Biochemist: What is the target, and where does the binder sit?

Structural biologist: It is a putative efflux transporter subunit of the RND membrane fusion protein family, from Rhodospirillales, possibly just one domain. An 88-residue minibinder pairs its first strand with a target strand and rests its second helix alongside. All structures and binding effects here come from computation, and none is an experimental measurement.

Biochemist: The target sequence is MAGLDDYFVGERVLVSVTAGQRAAYVVPEAFLLRRFGVSYVRLKNGAEVTVQPGLMVEGGREILAGLTDGDVVVTP

The starting binder is SNLTLEFPNPYPGDPELRRIFEEAGDEMRAFFKSIGVPFDAEIQPDGNLRTTVDISKMSEKDIAEYNRMWMEDYEKVQAEVERIRAAQ

In silico complex, binder last:
């Protein structure tokens, strides 16, 4: 029974897996910088750290990679 | 997953910015108390507002409300900064 599998292959699986992934962090949009297609956050120590953004949450953005506990994220 | 955010205060001597930051902290503390999530908000010696919360303890709805509060406060701060700069 292959017909139903064809309907769900690829696009729906990718969207479902991505949408179901719980990001460790979400930052308000004011804290996120974009430059030349790359997303960054600014830390209190002055570093700008490249981050992998995820899904939009109302008023903010999931951060999938680039932050850890102890980082102090500042607005630019 | 402890998220620490700090909102810089570029004019720490300005009384309206101080009021905005104090009220922001009060509102956020009340919100997190109402949902039973531990939260820390403290105005730093440099006048910045620093907050820390474990995002993993928050629902998507709670995260959205926290983001809304930050965006609202960001807009208030930017408006006062613009007023100060225009007066210089």
């Amino acid at each position: 029974m292959a017909g139903l599998d064809d309907y769900f292959v690829g696009e729906r699986v990718l969207v479902s897996v991505t949408a179901g992934q719980r990001a460790a962090y979400v930052v308000p949009e004011a804290f996120l910088l974009r430059r030349f297609g790359v997303s960054y956050v600014r830390l209190k120590n002055g570093a700008e750290v490249t981050v992998q953004p995820g899904l939009m949450v109302e008023g903010g953005r999931e951060i999938l990679a680039g932050l850890t506990d102890g980082d102090v994220v500042v607005t630019p | 997953s402890n998220l620490t955010l700090e909102f810089p205060n570029p004019y720490p001597g300005d009384p309206e910015l101080r009021r905005i930051f104090e009220e922001a902290g009060d509102e956020m503390r009340a919100f997190f108390k109402s949902i039973g999530v531990p939260f820390d908000a403290e105005i730093q010696p440099d006048g910045n507002l620093r907050t820390t919360v474990d995002i993993s303890k928050m629902s998507e709805k709670d995260i959205a409300e926290y983001n809304r509060m930050w965006m609202e406060d960001y807009e208030k701060v930017q408006a006062e900064v613009e007023r100060i700069r225009a007066a210089q």

What happens with histidine in place of the binder's Glu6?

Structural biologist: Glu6 forms a salt bridge with target Lys44, lies against Val72 and Val74, and makes backbone hydrogen bonds with Val73 and Thr75. Histidine is expected to reduce affinity sharply, and no reliable bound arrangement emerges. Losing the negative charge beside Lys44 is a likely cause.

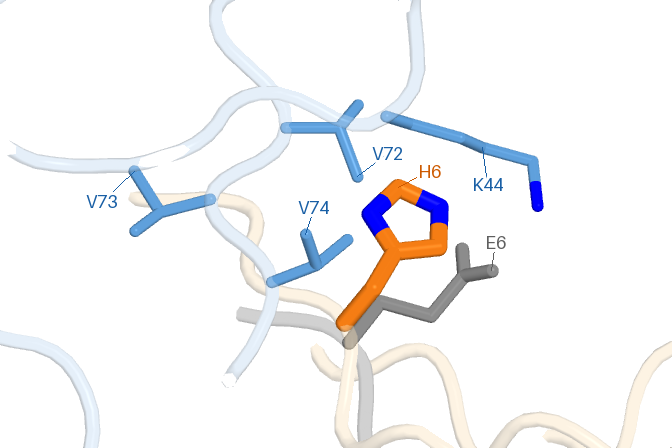
Histidine in place of Glu6, overlaid on the earlier pose near Lys44, Val72, Val73 and Val74, with the old side chain gray, the new one orange and target residues blue. Each close-up shows one of several predicted models, with close polar atoms joined by dashes; the text counts only contacts that most of the models share.

Biochemist: And glutamate in place of Pro8?

Structural biologist: This loop proline rests on target Thr75. The mutation is expected to enhance affinity greatly, making this the best design so far. Glu8 forms a salt bridge with target Arg42, touches Val74 and hydrogen-bonds to Thr75 through its backbone. Either the charge or the backbone NH, which proline lacks, could be responsible.

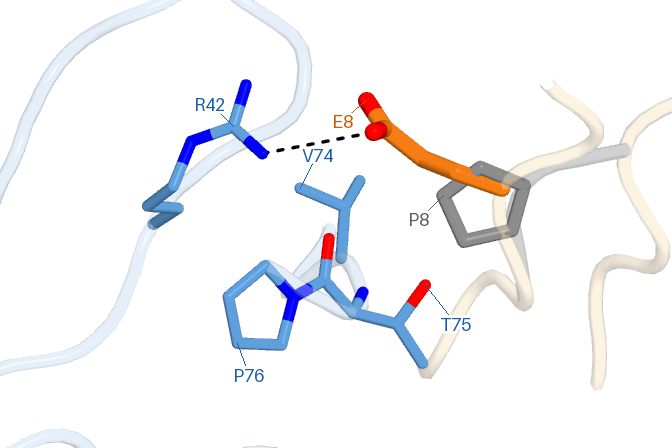
Glutamate in place of Pro8, with target Arg42, Val74, Thr75 and Pro76.

Biochemist: What about methionine in place of the binder's Asp73?

Structural biologist: Asp73, in the second helix, has no lasting contact with the target. Methionine is expected to enhance affinity and joins Glu8 in the best design so far. It makes no steady contact either, and Glu6 loses its touch on target Val74, so the contacts don't explain the gain.

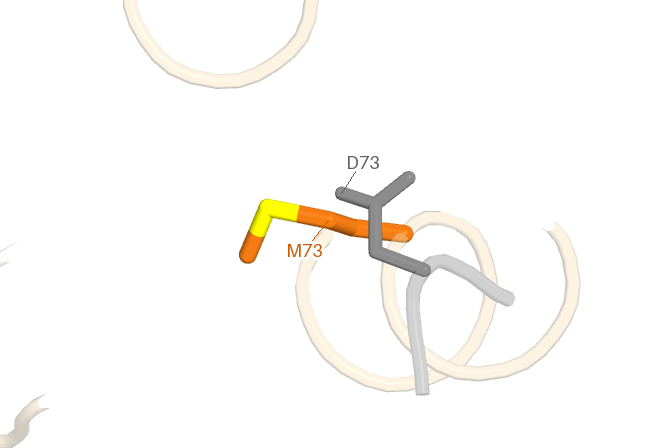
Methionine in place of Asp73, with no target residue close enough to draw.

Biochemist: How does methionine in place of Leu5 fare?

Structural biologist: Leu5, on the first strand, nestles against target Pro28, Phe31 and Val73. This mutation is expected to reduce affinity substantially. Methionine keeps Pro28 and Phe31 but loses Val73, while binder Arg50 leaves target Val72. An unbranched chain probably fills this hydrophobic patch less well.

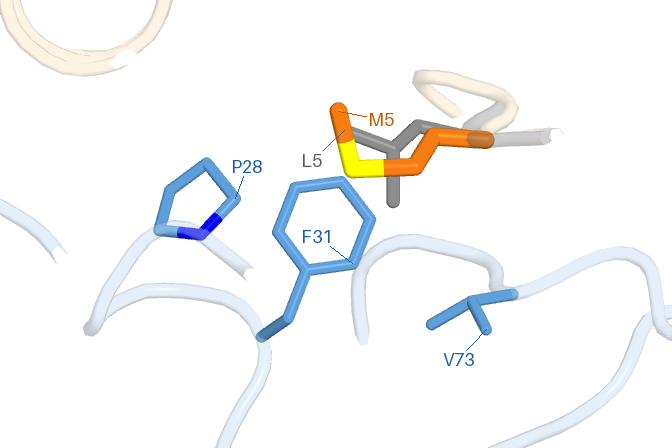
Methionine in place of Leu5, with target Pro28, Phe31 and Val73.

Biochemist: And methionine in place of Phe21?

Structural biologist: Phe21 sits in the first helix, without steady target contact. Affinity is expected to stay about the same, so phenylalanine remains. Methionine doesn't engage the target either. Binder Phe7 gains target Phe31 while Glu6 and Glu8 lose Val72 and Val74 respectively, apparently to little net effect.

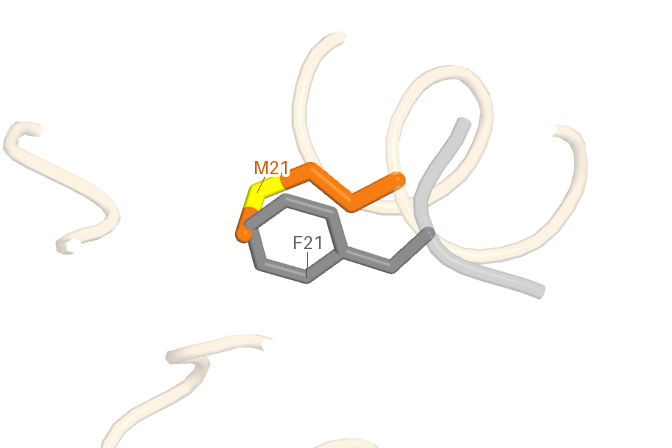
Methionine in place of Phe21, with no target residue near enough to show.

Biochemist: What does lysine in place of Leu3 do?

Structural biologist: Leu3, on the first strand, lies against target Tyr25. Lysine is expected to reduce affinity severely, and the binder has no convincing placement. A charged group is probably a poor substitute for leucine's hydrophobic contact with the ring.

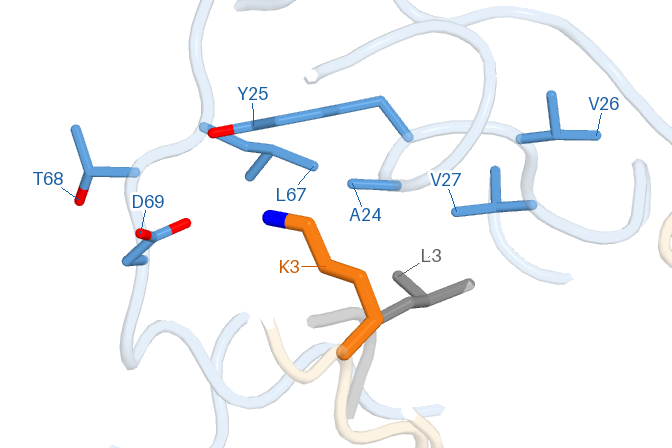
Lysine in place of Leu3, with the target's Ala24 to Val27 and Leu67 to Asp69.

Biochemist: Suppose we have tryptophan in place of Phe7?

Structural biologist: Phe7 touches target Thr75. The mutant is expected to reduce affinity by a wide margin. Tryptophan reaches Pro28, Ala30 and Phe31 as well, and binder Ile55 and Asn67 gain contacts with target Val26 and Val57. But Glu6 loses Val72, Glu8 loses Val74 and Met71 loses Ala30. The larger ring may wedge in at its neighbours' expense.

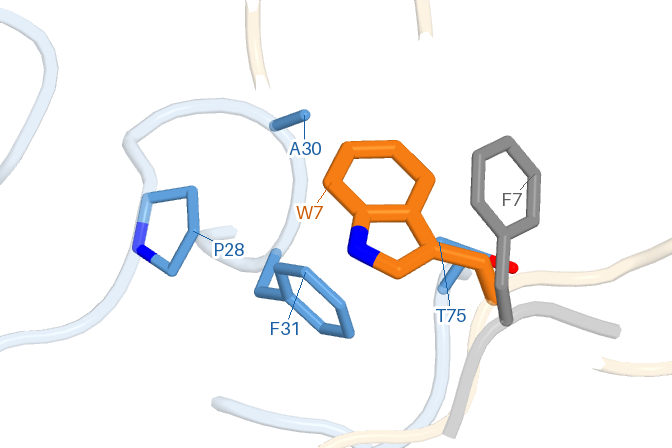
Tryptophan in place of Phe7, with target Pro28, Ala30, Phe31 and Thr75.

Biochemist: What about isoleucine in place of Leu3?

Structural biologist: That again replaces the leucine against target Tyr25, and it is expected to reduce affinity greatly. Isoleucine still touches Tyr25, so the contacts offer no explanation. Taken with lysine, it suggests that leucine's shape matters along with its hydrophobicity.

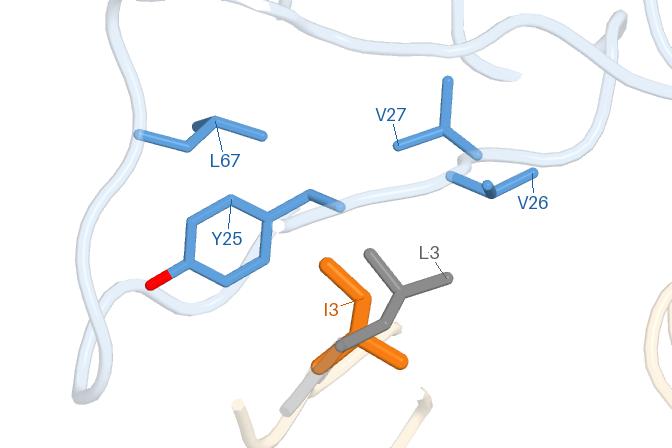
Isoleucine in place of Leu3, with target Tyr25, Val26, Val27 and Leu67.

Biochemist: And glutamine in place of Leu5?

Structural biologist: Leucine's partners here are target Pro28, Phe31 and Val73. Glutamine is expected to reduce affinity drastically, leaving no dependable model of the complex. Its polar amide would probably give up water without finding hydrogen-bond partners among those side chains.

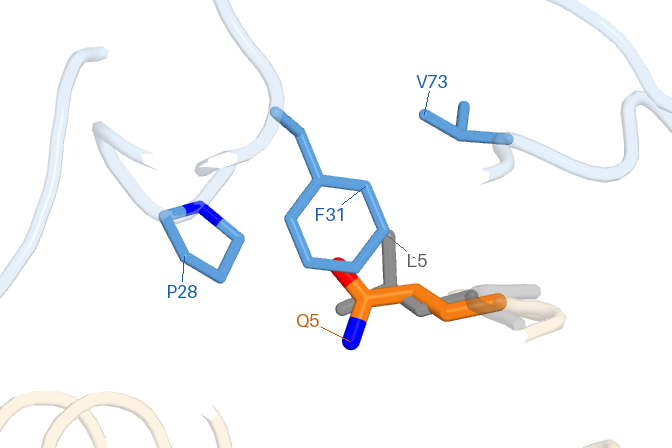
Glutamine in place of Leu5, with target Pro28, Phe31 and Val73.

Biochemist: How about serine in place of Leu5?

Structural biologist: At that same hydrophobic patch, serine is expected to reduce affinity heavily. The binder's position becomes uncertain. Small and polar, serine presumably cannot cover the surface that leucine does.

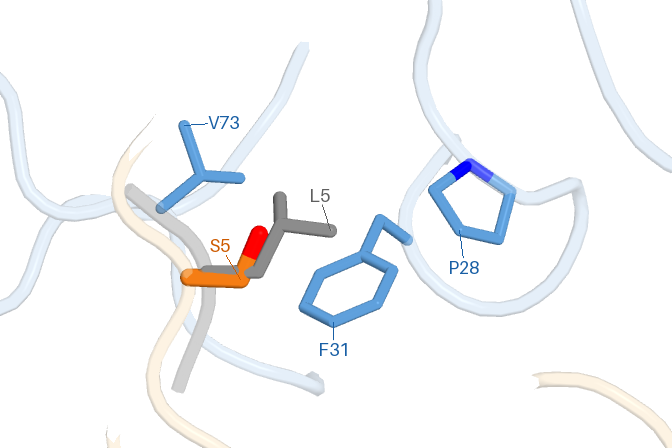
Serine in place of Leu5, overlaid on the earlier pose beside target Pro28, Phe31 and Val73.

Biochemist: What happens with lysine in place of Glu8?

Structural biologist: Glu8 pairs with target Arg42, touches Val74 and has the backbone hydrogen bond to Thr75. Reversing its charge is expected to leave affinity essentially unchanged, and glutamate stays. Of those contacts lysine keeps only the backbone bond, and Glu6 loses target Val72. The earlier gain therefore probably owes more to replacing proline than to the salt bridge.

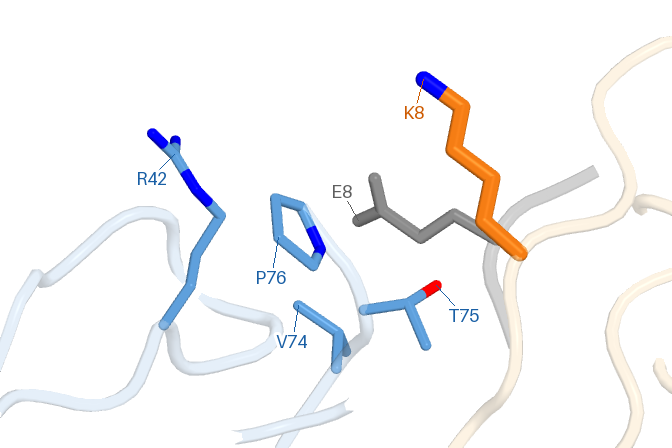
Lysine in place of Glu8, with target Arg42, Val74, Thr75 and Pro76.

Biochemist: And histidine in place of Ser56?

Structural biologist: This loop serine only grazes target Arg22. Histidine is expected to reduce affinity, so it is not kept. It lies against target Ala23 and hydrogen-bonds to its backbone, while binder Ile55 gains Val26. Those added contacts don't account for the loss.

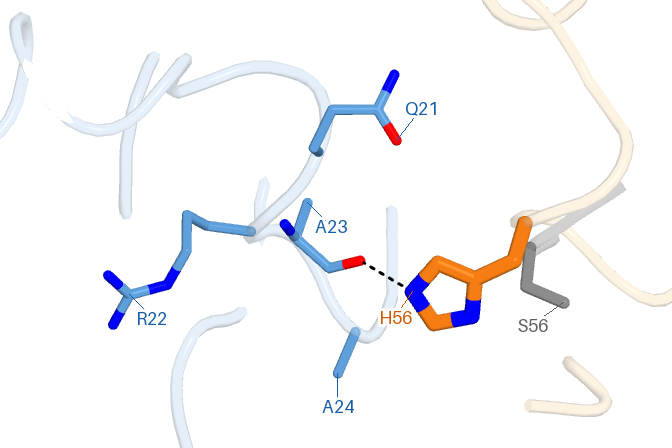
Histidine in place of Ser56, with target Gln21, Arg22, Ala23 and Ala24.

Biochemist: What about lysine in place of Glu6?

Structural biologist: Glu6 now touches target Val72 and keeps its salt bridge with Lys44 and its backbone bonds to Val73 and Thr75. This reversal is expected to reduce affinity steeply, with no trustworthy pose. Like histidine, lysine removes the acid, and it probably also repels Lys44, which already has binder Arg50 nearby.

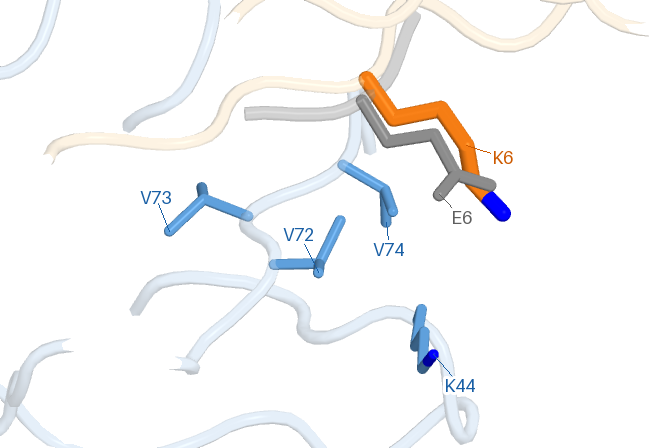
Lysine in place of Glu6, overlaid on the earlier pose near target Lys44, Val72, Val73 and Val74.

Biochemist: How does serine in place of Thr51 fare?

Structural biologist: Thr51, on the third strand, has no stable target contact. Serine is expected to enhance affinity, and joins Glu8 and Met73 in the best design so far. It makes no steady contact itself, but binder Phe7 gains target Phe31 and Glu6 loses Val72. Similar shifts accompany methionine in place of Phe21 without benefit, so the cause is unclear.

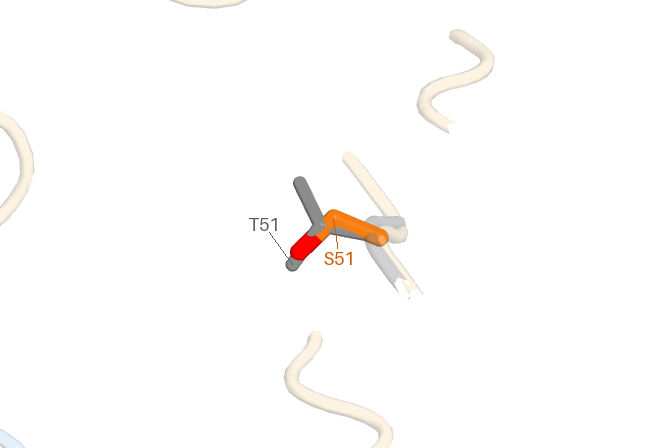
Serine in place of Thr51, with no target residue close enough to draw.

Biochemist: And tryptophan in place of Ser1?

Structural biologist: Ser1, at the binder's amino terminus, touches target Ala24. The mutation is expected to reduce affinity markedly. Tryptophan contacts Ala23 as well as Ala24, and binder Ile55 gains target Tyr25. Its bulk might disturb how the adjoining strand settles, though the contacts don't show that.

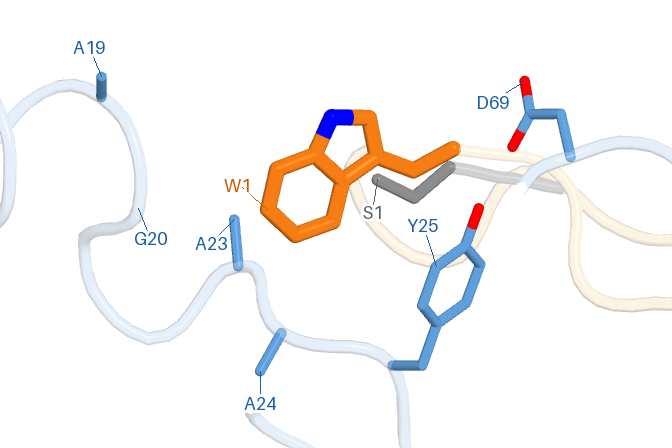
Tryptophan in place of Ser1, with target Ala19, Gly20, Ala23, Ala24, Tyr25 and Asp69.

Biochemist: What does serine in place of Glu8 do?

Structural biologist: In the best design so far, Glu8 touches target Val74 and keeps its backbone bond to Thr75, though the Arg42 salt bridge no longer appears. Affinity is expected to hold about level, so glutamate remains. Serine loses Val74, keeps the backbone bond and adds a side-chain hydrogen bond to Thr75. The backbone bond, shared by glutamate, lysine and serine, seems to be what counts.

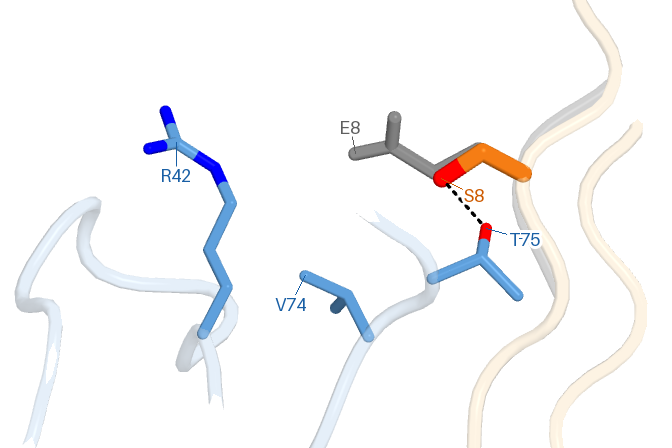
Serine in place of Glu8, with target Arg42, Val74 and Thr75.

Biochemist: And glycine in place of Leu5?

Structural biologist: That removes the side chain lying against target Pro28, Phe31 and Val73. It is expected to reduce affinity greatly, and no credible docking emerges. Glycine probably leaves the patch uncovered and may loosen the strand.

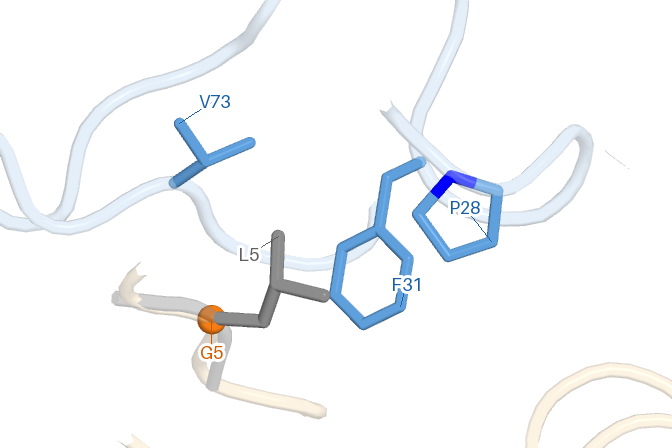
Glycine in place of Leu5, overlaid on the earlier pose beside target Pro28, Phe31 and Val73.

Biochemist: What about threonine in place of the binder's Ala30?

Structural biologist: This first-helix alanine has no steady hold on the target. Threonine is expected to make little difference to affinity, and alanine stays. The new side chain doesn't engage the target either, which probably explains the indifference.

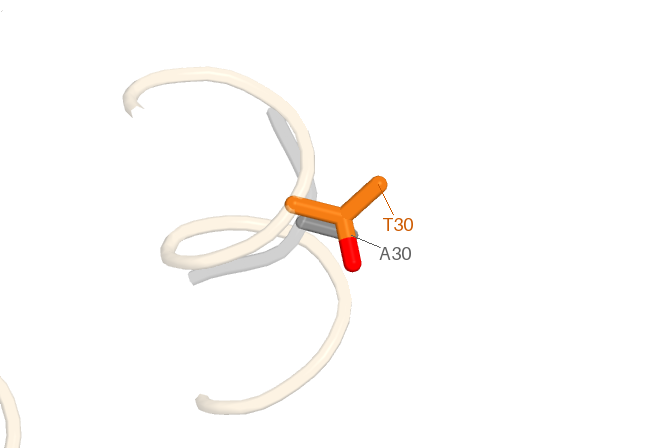
Threonine in place of Ala30, with no target residue near enough to show.

Biochemist: Which design is best overall?

Structural biologist: The one with glutamate in place of Pro8, methionine in place of Asp73 and serine in place of Thr51. Together they are expected to enhance affinity greatly over the start, and the interface is predicted with confidence.

Its sequence is SNLTLEFENPYPGDPELRRIFEEAGDEMRAFFKSIGVPFDAEIQPDGNLRSTVDISKMSEKDIAEYNRMWMEMYEKVQAEVERIRAAQ

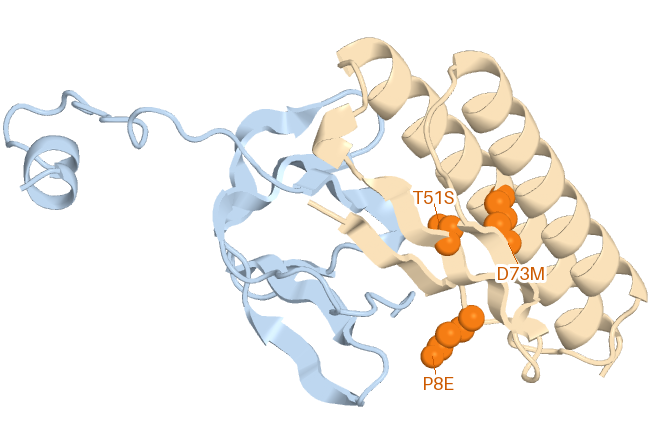
The final complex, with the target pale blue, the binder pale orange and the side chains that differ from the start as orange spheres.

Biochemist: So what does this target want from a binder?

Structural biologist: The predictions favor a strand whose backbone pairs with target Val73 and Thr75 through binder Thr4 and Glu6. Along it, they favor leucine at position 3 against Tyr25, leucine at 5 against Pro28, Phe31 and Val73, and an acid at 6 facing Lys44, which binder Asp46 also pairs with. Phenylalanine suits position 7, while 8 accepts acidic, basic or small polar residues, apparently needing mainly a backbone able to bond with Thr75.

In the second helix, binder Ile63 meets target Val26, Asn67 bonds to the Glu58 backbone, and Trp70, Met71 and Tyr74 cover Pro28 to Phe31, though no mutant tests these positions. Met73 and Ser51 are favored without steady target contact.

The predictions argue against proline at 8, histidine or lysine at 6, added bulk at 1, 7 or 56, and even conservative replacements for Leu3 and Leu5. They favor a close fit along the strand over simply touching more of the target.